Variants of a minibinder against the C-deglycosylation enzyme beta subunit

The target was the beta subunit of a bacterial C-deglycosylation enzyme.

Target sequence: MLEKPCIQSRGFKNVEREGEIVGFQVNIRSLYYRGLWLSQLRPATVTVNGETYLVEQITWTINGVTYTQSEMAELGDVHWGLLEPATLTVAKEGGLESGSHEIEVNYTYSCSYFPPVADTVLGGTHKRTLILV

Starting binder sequence: QSLKEAARDPEARMQLIDHLGEIVEEGDFARAASLKDALETVTFTEGDARAFARSAAGYYRRATPELKRRVRGLLADAKRDFPSVRPDVARALQ

Modelled complex:
């Protein structure tokens, strides 16, 4: 069940590959009631305790499929719905230490399916303190 | 030590309660025991107790005997302190 804010506390954890911690993940929800086609999204950033990770370090997983942010820009036929969490996975050797972290996620999206004069970039920055266990 | 400090904050405590279920599902019983020890250092609110009981309903049957004993202690406290949480405790122990 999704929590009310954009940034979810559930699923916040380090990510292992072959016994090695290679990064961390955080779940987010779309706050746009119509949902978003992936090509509407601008590349997201993740900031942890004031350190901002590069857009190339971040992948999205939605409904079990993982995308780079450059791949998403080409996907006008893949939808991210209001009730479907997205997992942002951030590449970081060693991951994060246990304890409290100030998490900031910024993403914006275009509503450009309207005429050009009505094209609006929406979204922004969401902040939440999360506990890594 | 950092988990015990986090448990003192109500919002962080709620996150720790949720994480316990996830960690048990992953089979990391050592980390689950550490997290449960941190939760034992604080007094639950009614909201904490309800969340704890609802989380436990998802993992209690799969928990190790040691984890079951410690979770049962917290459930007993929840049941004693907050009558409104008794249905959730009952479901967790089924």
């Amino acid at each position: 069940m999704l929590e009310k804010p954009c940034i979810q506390s559930r699923g916040f954890k380090n990510v292992e590959r072959e016994g090695e911690i290679v990064g961390f993940q955080v779940n987010i929800r779309s706050l746009y009631y119509r949902g978003l086609w992936l090509s509407q999204l601008r590349p997201a950033t993740v900031t942890v305790n004031g350190e901002t990770y590069l857009v190339e370090q971040i992948t999205w997983t939605i409904n079990g499929v993982t995308y780079t942010q450059s791949e998403m820009a080409e996907l006008g036929d893949v939808h991210w719905g209001l009730l479907e969490p997205a997992t942002l996975t951030v590449a970081k050797e060693g991951g994060l230490e246990s304890g409290s972290h100030e998490i900031e996620v910024n993403y914006t999206y275009s509503c450009s399916y309207f005429p050009p004069v009505a094209d609006t970039v929406l979204g922004g920055t969401h902040k939440r303190t999360l506990i890594l266990v | 030590q950092s988990l015990k400090e986090a448990a003192r904050d109500p919002e962080a405590r709620m996150q720790l309660i949720d994480h316990l279920g996830e960690i048990v599902e992953e089979g990391d019983f050592a980390r689950a025991a550490s997290l449960k020890d941190a939760l034992e250092t604080v007094t639950f609110t009614e909201g904490d107790a309800r969340a704890f009981a609802r989380s436990a309903a998802g993992y209690y049957r799969r928990a190790t005997p040691e984890l079951k004993r410690r979770v049962r202690g917290l459930l007993a406290d929840a049941k004693r302190d907050f009558p409104s949480v008794r249905p959730d405790v009952a479901r967790a122990l089924q």

Every binding outcome here was judged from the interface in a predicted structure, so structures and outcomes alike were computed, not measured.

The first mutant, p.Asp18Lys, replaced an aspartate on binder helix 2 that lay against target Arg10 and formed a salt bridge with it. With this change, the binder was expected to bind less tightly than the starting design, which remained the current lead. The mutant could not be placed reliably on the target, but an attraction to Arg10 had probably become a repulsion.

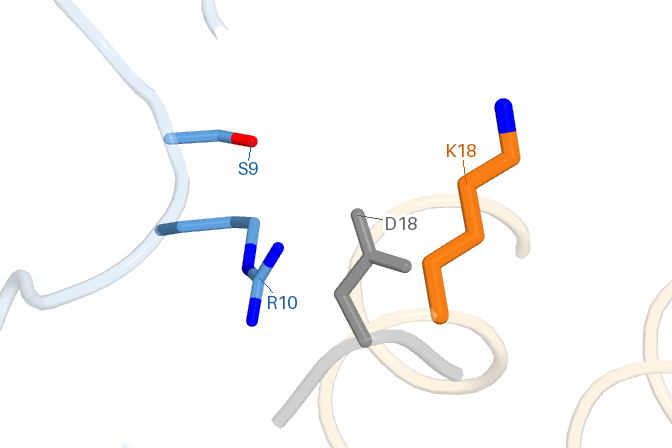
The p.Asp18Lys site, with the old side chain in gray, the new one in orange, and target Ser9 and Arg10 in blue. The close-ups each come from a single predicted structure, whose polar contacts are dashed; some don't hold up in repeat predictions, and the text doesn't count them.

On binder helix 1, p.Ala6Gly removed a methyl group that rested on target Ile131. This variant lost predicted affinity, and its position on the target was uncertain. Glycine offers less nonpolar surface and tends to loosen a helix, and either could have mattered.

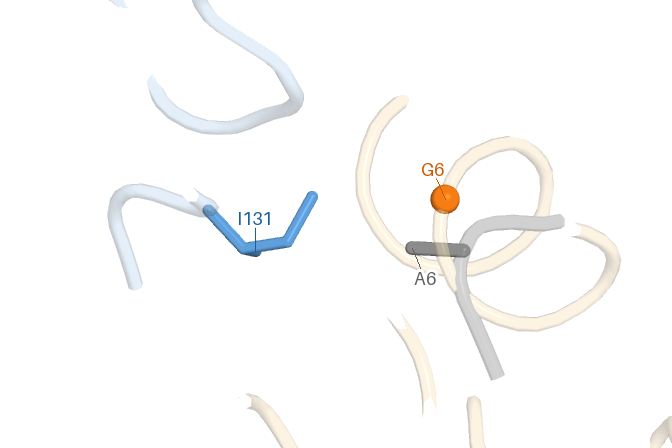
The p.Ala6Gly change beside target Ile131.

On binder helix 3, p.Arg31Met replaced an arginine that leaned on Val133, the last residue of the target chain. For this variant, the computed strength of binding shrank. No dependable arrangement emerged. Since methionine is also long and flexible, the missing feature was probably the charged, hydrogen-bonding tip of arginine.

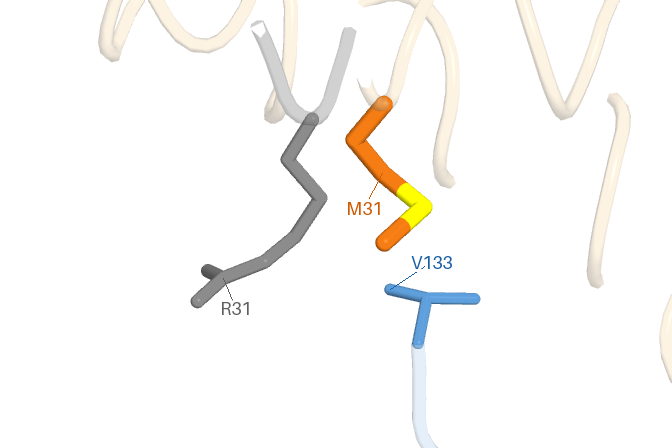
The p.Arg31Met change beside target Val133.

The p.Ile23Arg mutant put a charge on binder helix 2 where isoleucine had touched target Val133. The predicted effect on binding was about neutral, and the change was not kept. The arginine gave up that contact and sat near the like charge of target Lys13. Both looked unfavorable, so the contacts did not explain the tolerance.

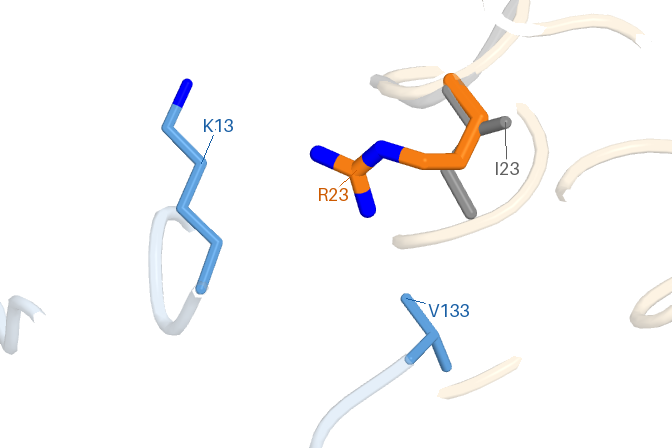
The p.Ile23Arg change with target Lys13 and Val133.

Near the start of that helix, p.Ala12Asp replaced a binder alanine in contact with target Ile131. My reading of the prediction was that this weakened binding. The model gave no trustworthy contacts, though a carboxylate would probably pay a price for shedding water beside an isoleucine.

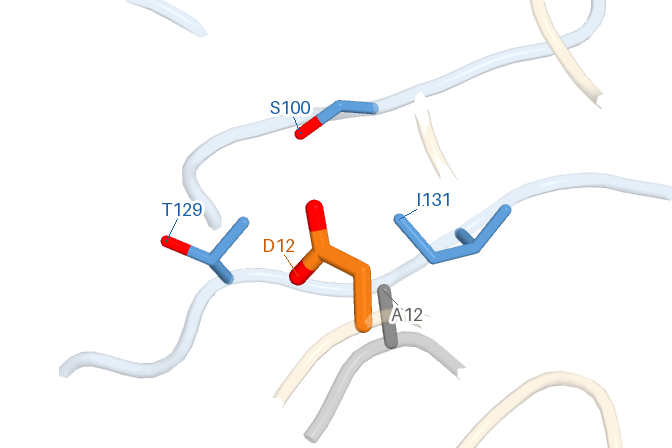
The p.Ala12Asp change with target Ser100, Thr129 and Ile131.

The p.Gln15His mutant altered a binder glutamine that nestled against target Ser9, Leu130 and Ile131 and hydrogen bonded to the backbone of Thr129 and Ile131. All told, it was predicted to bind the target more weakly. Its binding mode was unresolved. A glutamine amide can donate and accept hydrogen bonds along a strand, and the shorter, stiffer histidine probably could not match that geometry.

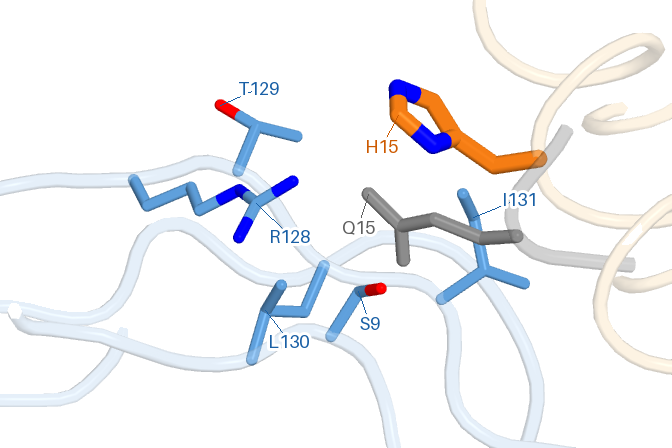
The p.Gln15His change with target Ser9 and Arg128 through Ile131.

Still on the starting design, p.Ser34Arg lengthened a residue on binder helix 3 that had no consistent contact with the target. With this change, the binder was expected to bind more tightly, and the mutant became the current lead. The arginine only grazed target Val133. Meanwhile, binder His19 left Val133 and moved its hydrogen bond from the backbone of target Ile131 to that of Ser9. Extra positive charge near the target's terminal carboxylate may have helped, although the contacts did not establish this.

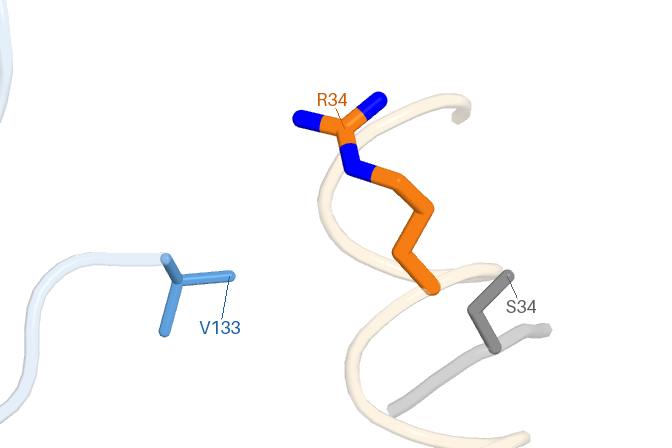
The p.Ser34Arg change beside target Val133.

On that background, p.Leu3Phe enlarged a leucine on binder helix 1 that sat against target Val133. The variant lost a great deal of predicted affinity and had no well-defined placement. I suspected that the broad, rigid ring did not fit the space that leucine had occupied.

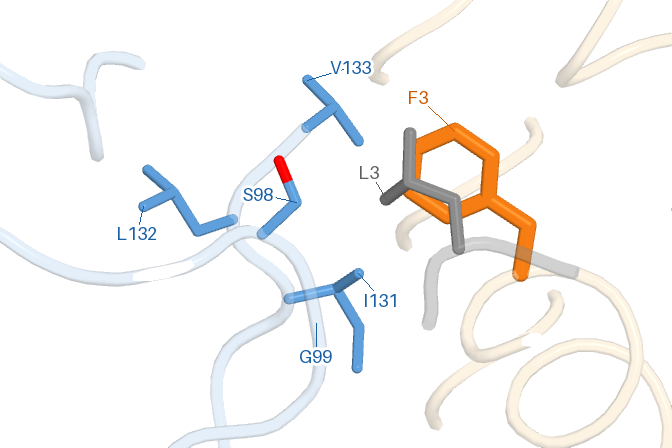
The p.Leu3Phe change with target Ser98, Gly99, Ile131, Leu132 and Val133.

Next came p.Ala12Gln/p.Leu16Val/p.Glu26Phe, all on helix 2. Binder Ala12 and Leu16 had touched target Ile131, and binder Glu26 had formed a salt bridge with target Lys13. For this variant, the modelled strength of binding shrank sharply. The complex was too uncertain to interpret. Losing the ion pair or placing a shorter, beta-branched valine in the helix could have hurt, but no change could be blamed individually.

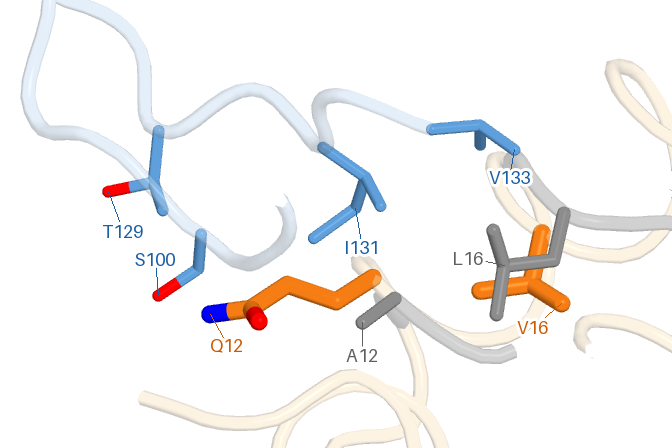
The p.Ala12Gln/p.Leu16Val changes with target Ser100, Thr129, Ile131 and Val133.

The p.Arg31Met change was then made in the current lead, where binder Arg31 both touched target Val133 and hydrogen bonded to its backbone. The computed effect on binding was strongly negative. Again the mutant found no convincing position. Methionine cannot replace that hydrogen bond, which may be why the penalty was larger here.

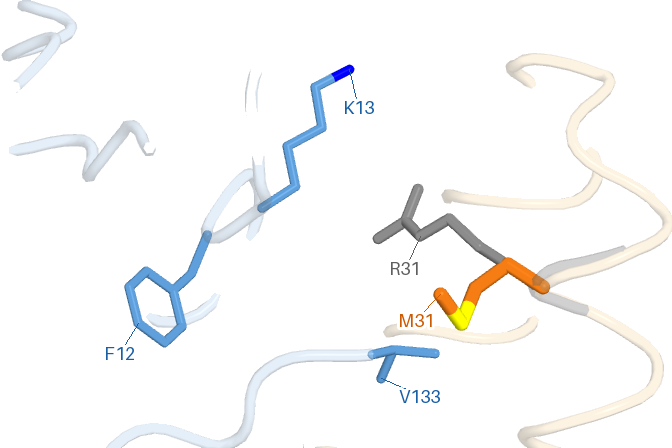
The p.Arg31Met variant laid onto the earlier design's pose, with target Phe12, Lys13 and Val133.

In p.Leu3Ala/p.Gln15Phe/p.His19Phe, the changes fell on binder Leu3, which met target Val133, binder Gln15, which bonded to the backbone of target Thr129 and Ile131, and binder His19, which touched target Ser9 and bonded to its backbone. I took the prediction to mean that they greatly weakened binding. No reliable contacts could be read. Phenylalanine cannot supply those hydrogen bonds and alanine has less reach than leucine, but their shares of the loss could not be separated.

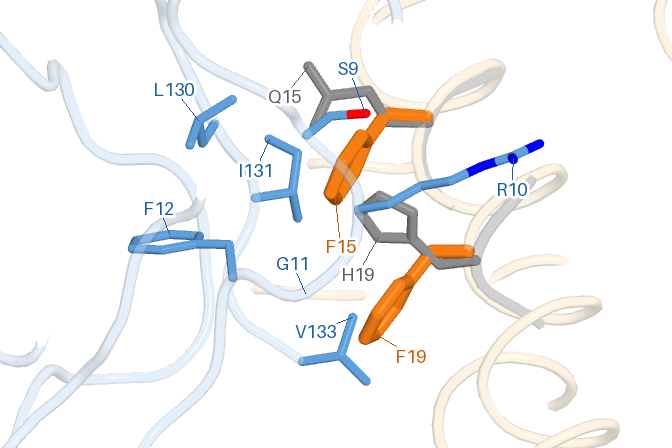
The p.Gln15Phe/p.His19Phe changes laid onto the earlier design's pose, with target Ser9 through Phe12, Leu130, Ile131 and Val133.

The p.His19Val mutant changed only the binder histidine that lay against target Ser9 and bonded to its backbone. All told, it was predicted to bind the target more strongly, and it became the current lead, carrying p.Ser34Arg along. The valine settled against target Ser9 and Arg10. Binder Arg31 came up against target Lys13, and binder Asp18 approached target Glu3, both like-charge pairings. A compact nonpolar fit apparently outweighed these and the lost hydrogen bond.

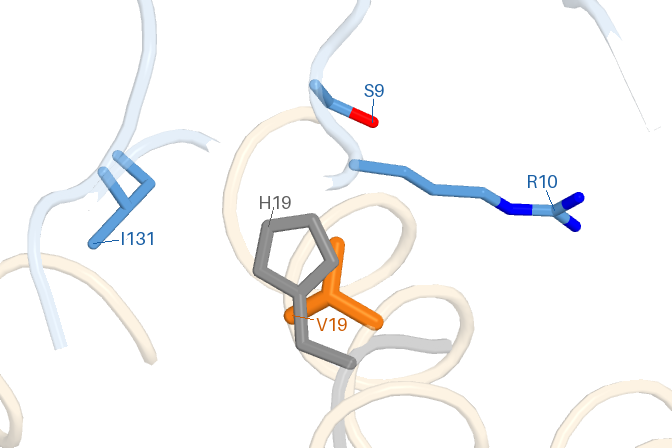
The p.His19Val change with target Ser9, Arg10 and Ile131.

From there, p.Ala12Leu enlarged the binder alanine next to target Ile131. With this change, the binder was expected to bind less tightly. The leucine reached target Thr129 as well as Ile131, binder Gln15 gained contact with Ile131, and binder Gln1 formed a main-chain hydrogen bond with target Ser100. These additions did not explain the decline.

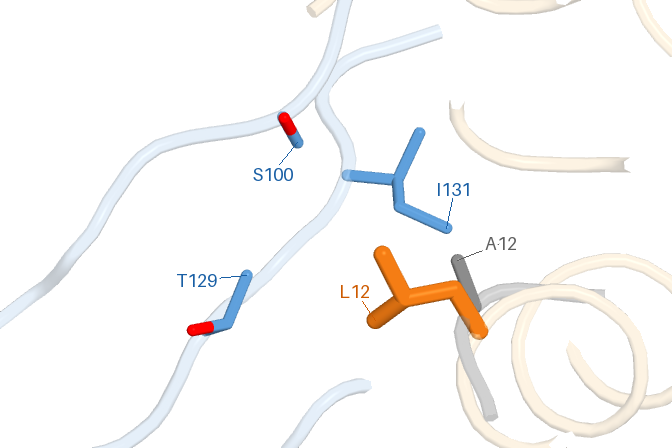
The p.Ala12Leu change with target Ser100, Thr129 and Ile131.

In the binder's opening loop, p.Ser2Gln replaced a serine that hydrogen bonded to the backbone of target Ser98. The variant lost affinity in the prediction. Glutamine merely brushed target Ser98 and Gly99, although binder Gln15 gained contact with target Ile131. The longer side chain probably overshot a bond suited to serine's short reach.

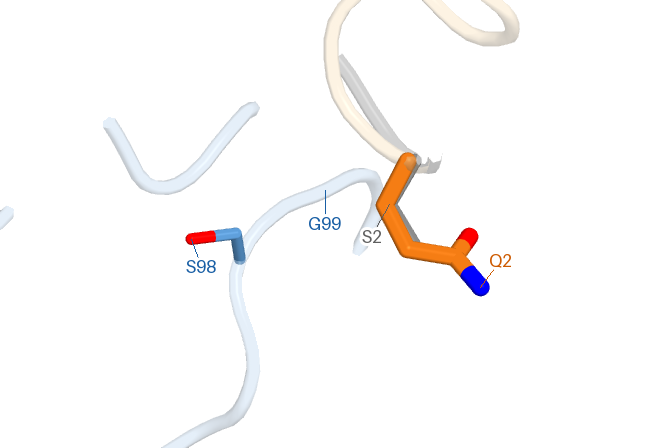
The p.Ser2Gln change with target Ser98 and Gly99.

The p.Leu16His mutant put a polar ring where a binder leucine had covered target Ile131. Its predicted strength of binding fell steeply. Histidine still touched Ile131, but binder Ala6 and Ala12 no longer did. New contacts joined binder Gln1, Leu3 and Gln15 to target Ser100, Gly99 and Ile131, respectively. In this background, the nonpolar enclosure of Ile131 seemed to have loosened.

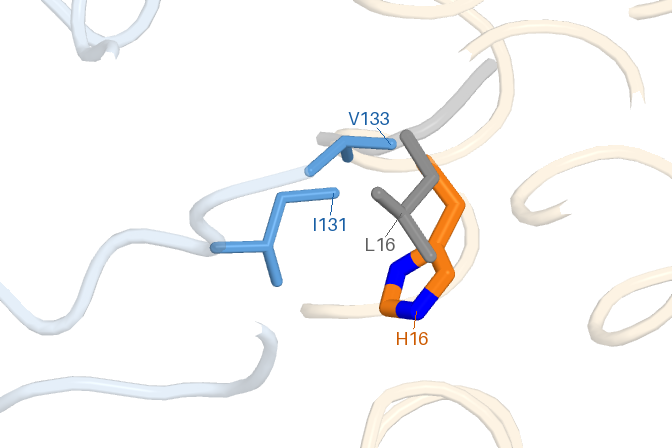
The p.Leu16His change with target Ile131 and Val133.

With p.Leu16Pro/p.Asp18Gly/p.Ile23Tyr, the binder exchanged its leucine on target Ile131, its aspartate paired with target Arg10 and its isoleucine on target Val133. The modelled effect on binding was severely negative. Proline touched Ile131 and Val133, tyrosine stayed on Val133, and glycine scarcely reached Arg10. Binder Glu22 took over the salt bridge, while binder Val19 and Leu35 lost contact with target Ser9 and Val133, respectively. Proline and glycine so close together probably destabilized helix 2, though none of these changes was tested alone.

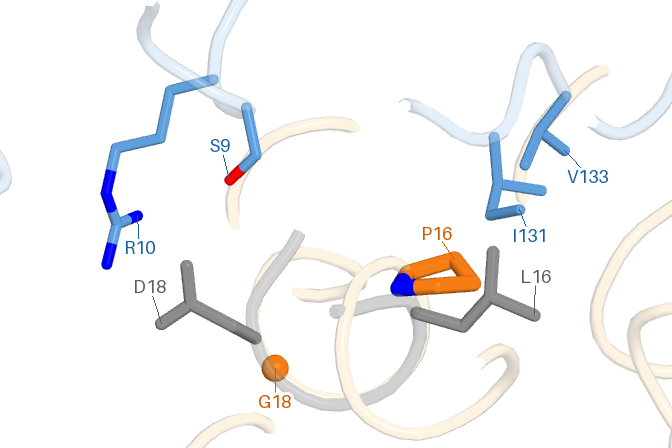
The p.Leu16Pro/p.Asp18Gly changes with target Ser9, Arg10, Ile131 and Val133.

The p.Ala12Leu/p.Leu16His/p.Ile23Lys mutant changed binder Ala12 and Leu16, both on target Ile131, and binder Ile23, on target Val133. My reading of the prediction was that the combination strengthened binding, and it became the current lead. The leucine spanned target Thr129 and Ile131, the histidine met Ile131, and the lysine lay against Val133. Binder Gln1 bonded to target Ser100 and binder Gln15 gained contact with Ile131, while binder Ala6, Asp18 and Val19 drew away from target Ile131, Glu3 and Ser9, respectively. Both p.Ala12Leu and p.Leu16His had been unfavorable alone, so their effects seemed to depend on context. Perhaps the larger leucine maintained the cover over Ile131 that alanine lost beside histidine, but the lysine's contribution was never isolated.

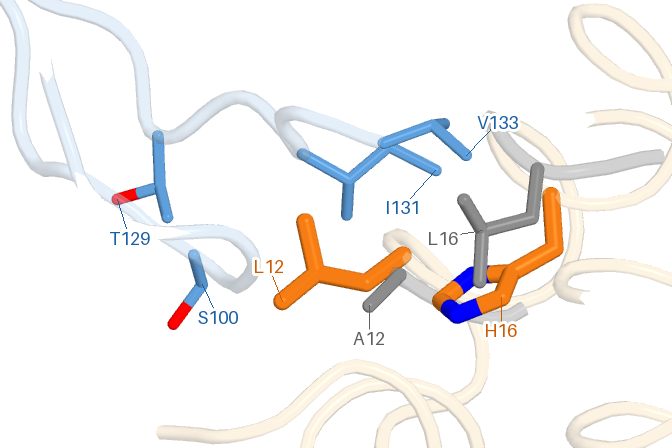
The p.Ala12Leu/p.Leu16His changes with target Ser100, Thr129, Ile131 and Val133.

That mutant was the best design overall, differing from the start by p.Ala12Leu/p.Leu16His/p.His19Val/p.Ile23Lys/p.Ser34Arg. It was predicted to bind far better than the starting design, with a confidently modelled interface.

Final binder sequence: QSLKEAARDPELRMQHIDVLGEKVEEGDFARAARLKDALETVTFTEGDARAFARSAAGYYRRATPELKRRVRGLLADAKRDFPSVRPDVARALQ

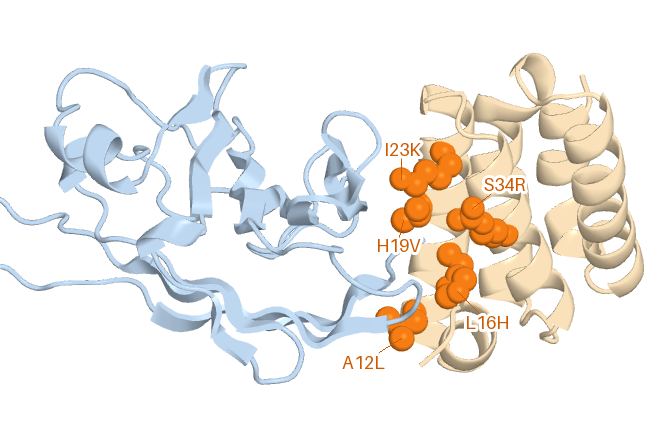
The whole final complex, with the target in pale blue, the binder in pale orange, and side chains that differ from the start as orange spheres.

Taken together, the predictions favored a binder that surrounded target Ile131 and Val133 and hydrogen bonded to the nearby backbone. Around Val133, that meant aliphatic side chains at binder Leu3 and Leu35, the hydrogen-bonding Arg31, and a position 23 that tolerated a long basic residue. Along the target strand, it meant the amide of binder Gln15, with Leu12 and His16 favored only as a set with Lys23. At target Arg10, it meant the acidic binder Asp18, with binder Glu22 alongside bonding to the backbone of target Gly11. Valine at binder position 19 and arginine at 34 were also favored, although neither was among the final design's steady contacts.

The predictions disfavored glutamine at binder position 2, phenylalanine at 3, glycine at 6, aspartate at 12, histidine at 15, charge reversal at 18 and methionine at 31, as well as the combination that put proline and glycine into helix 2. Changes around target Ile131 were best judged together, because their separate outcomes did not foretell how they fared in combination.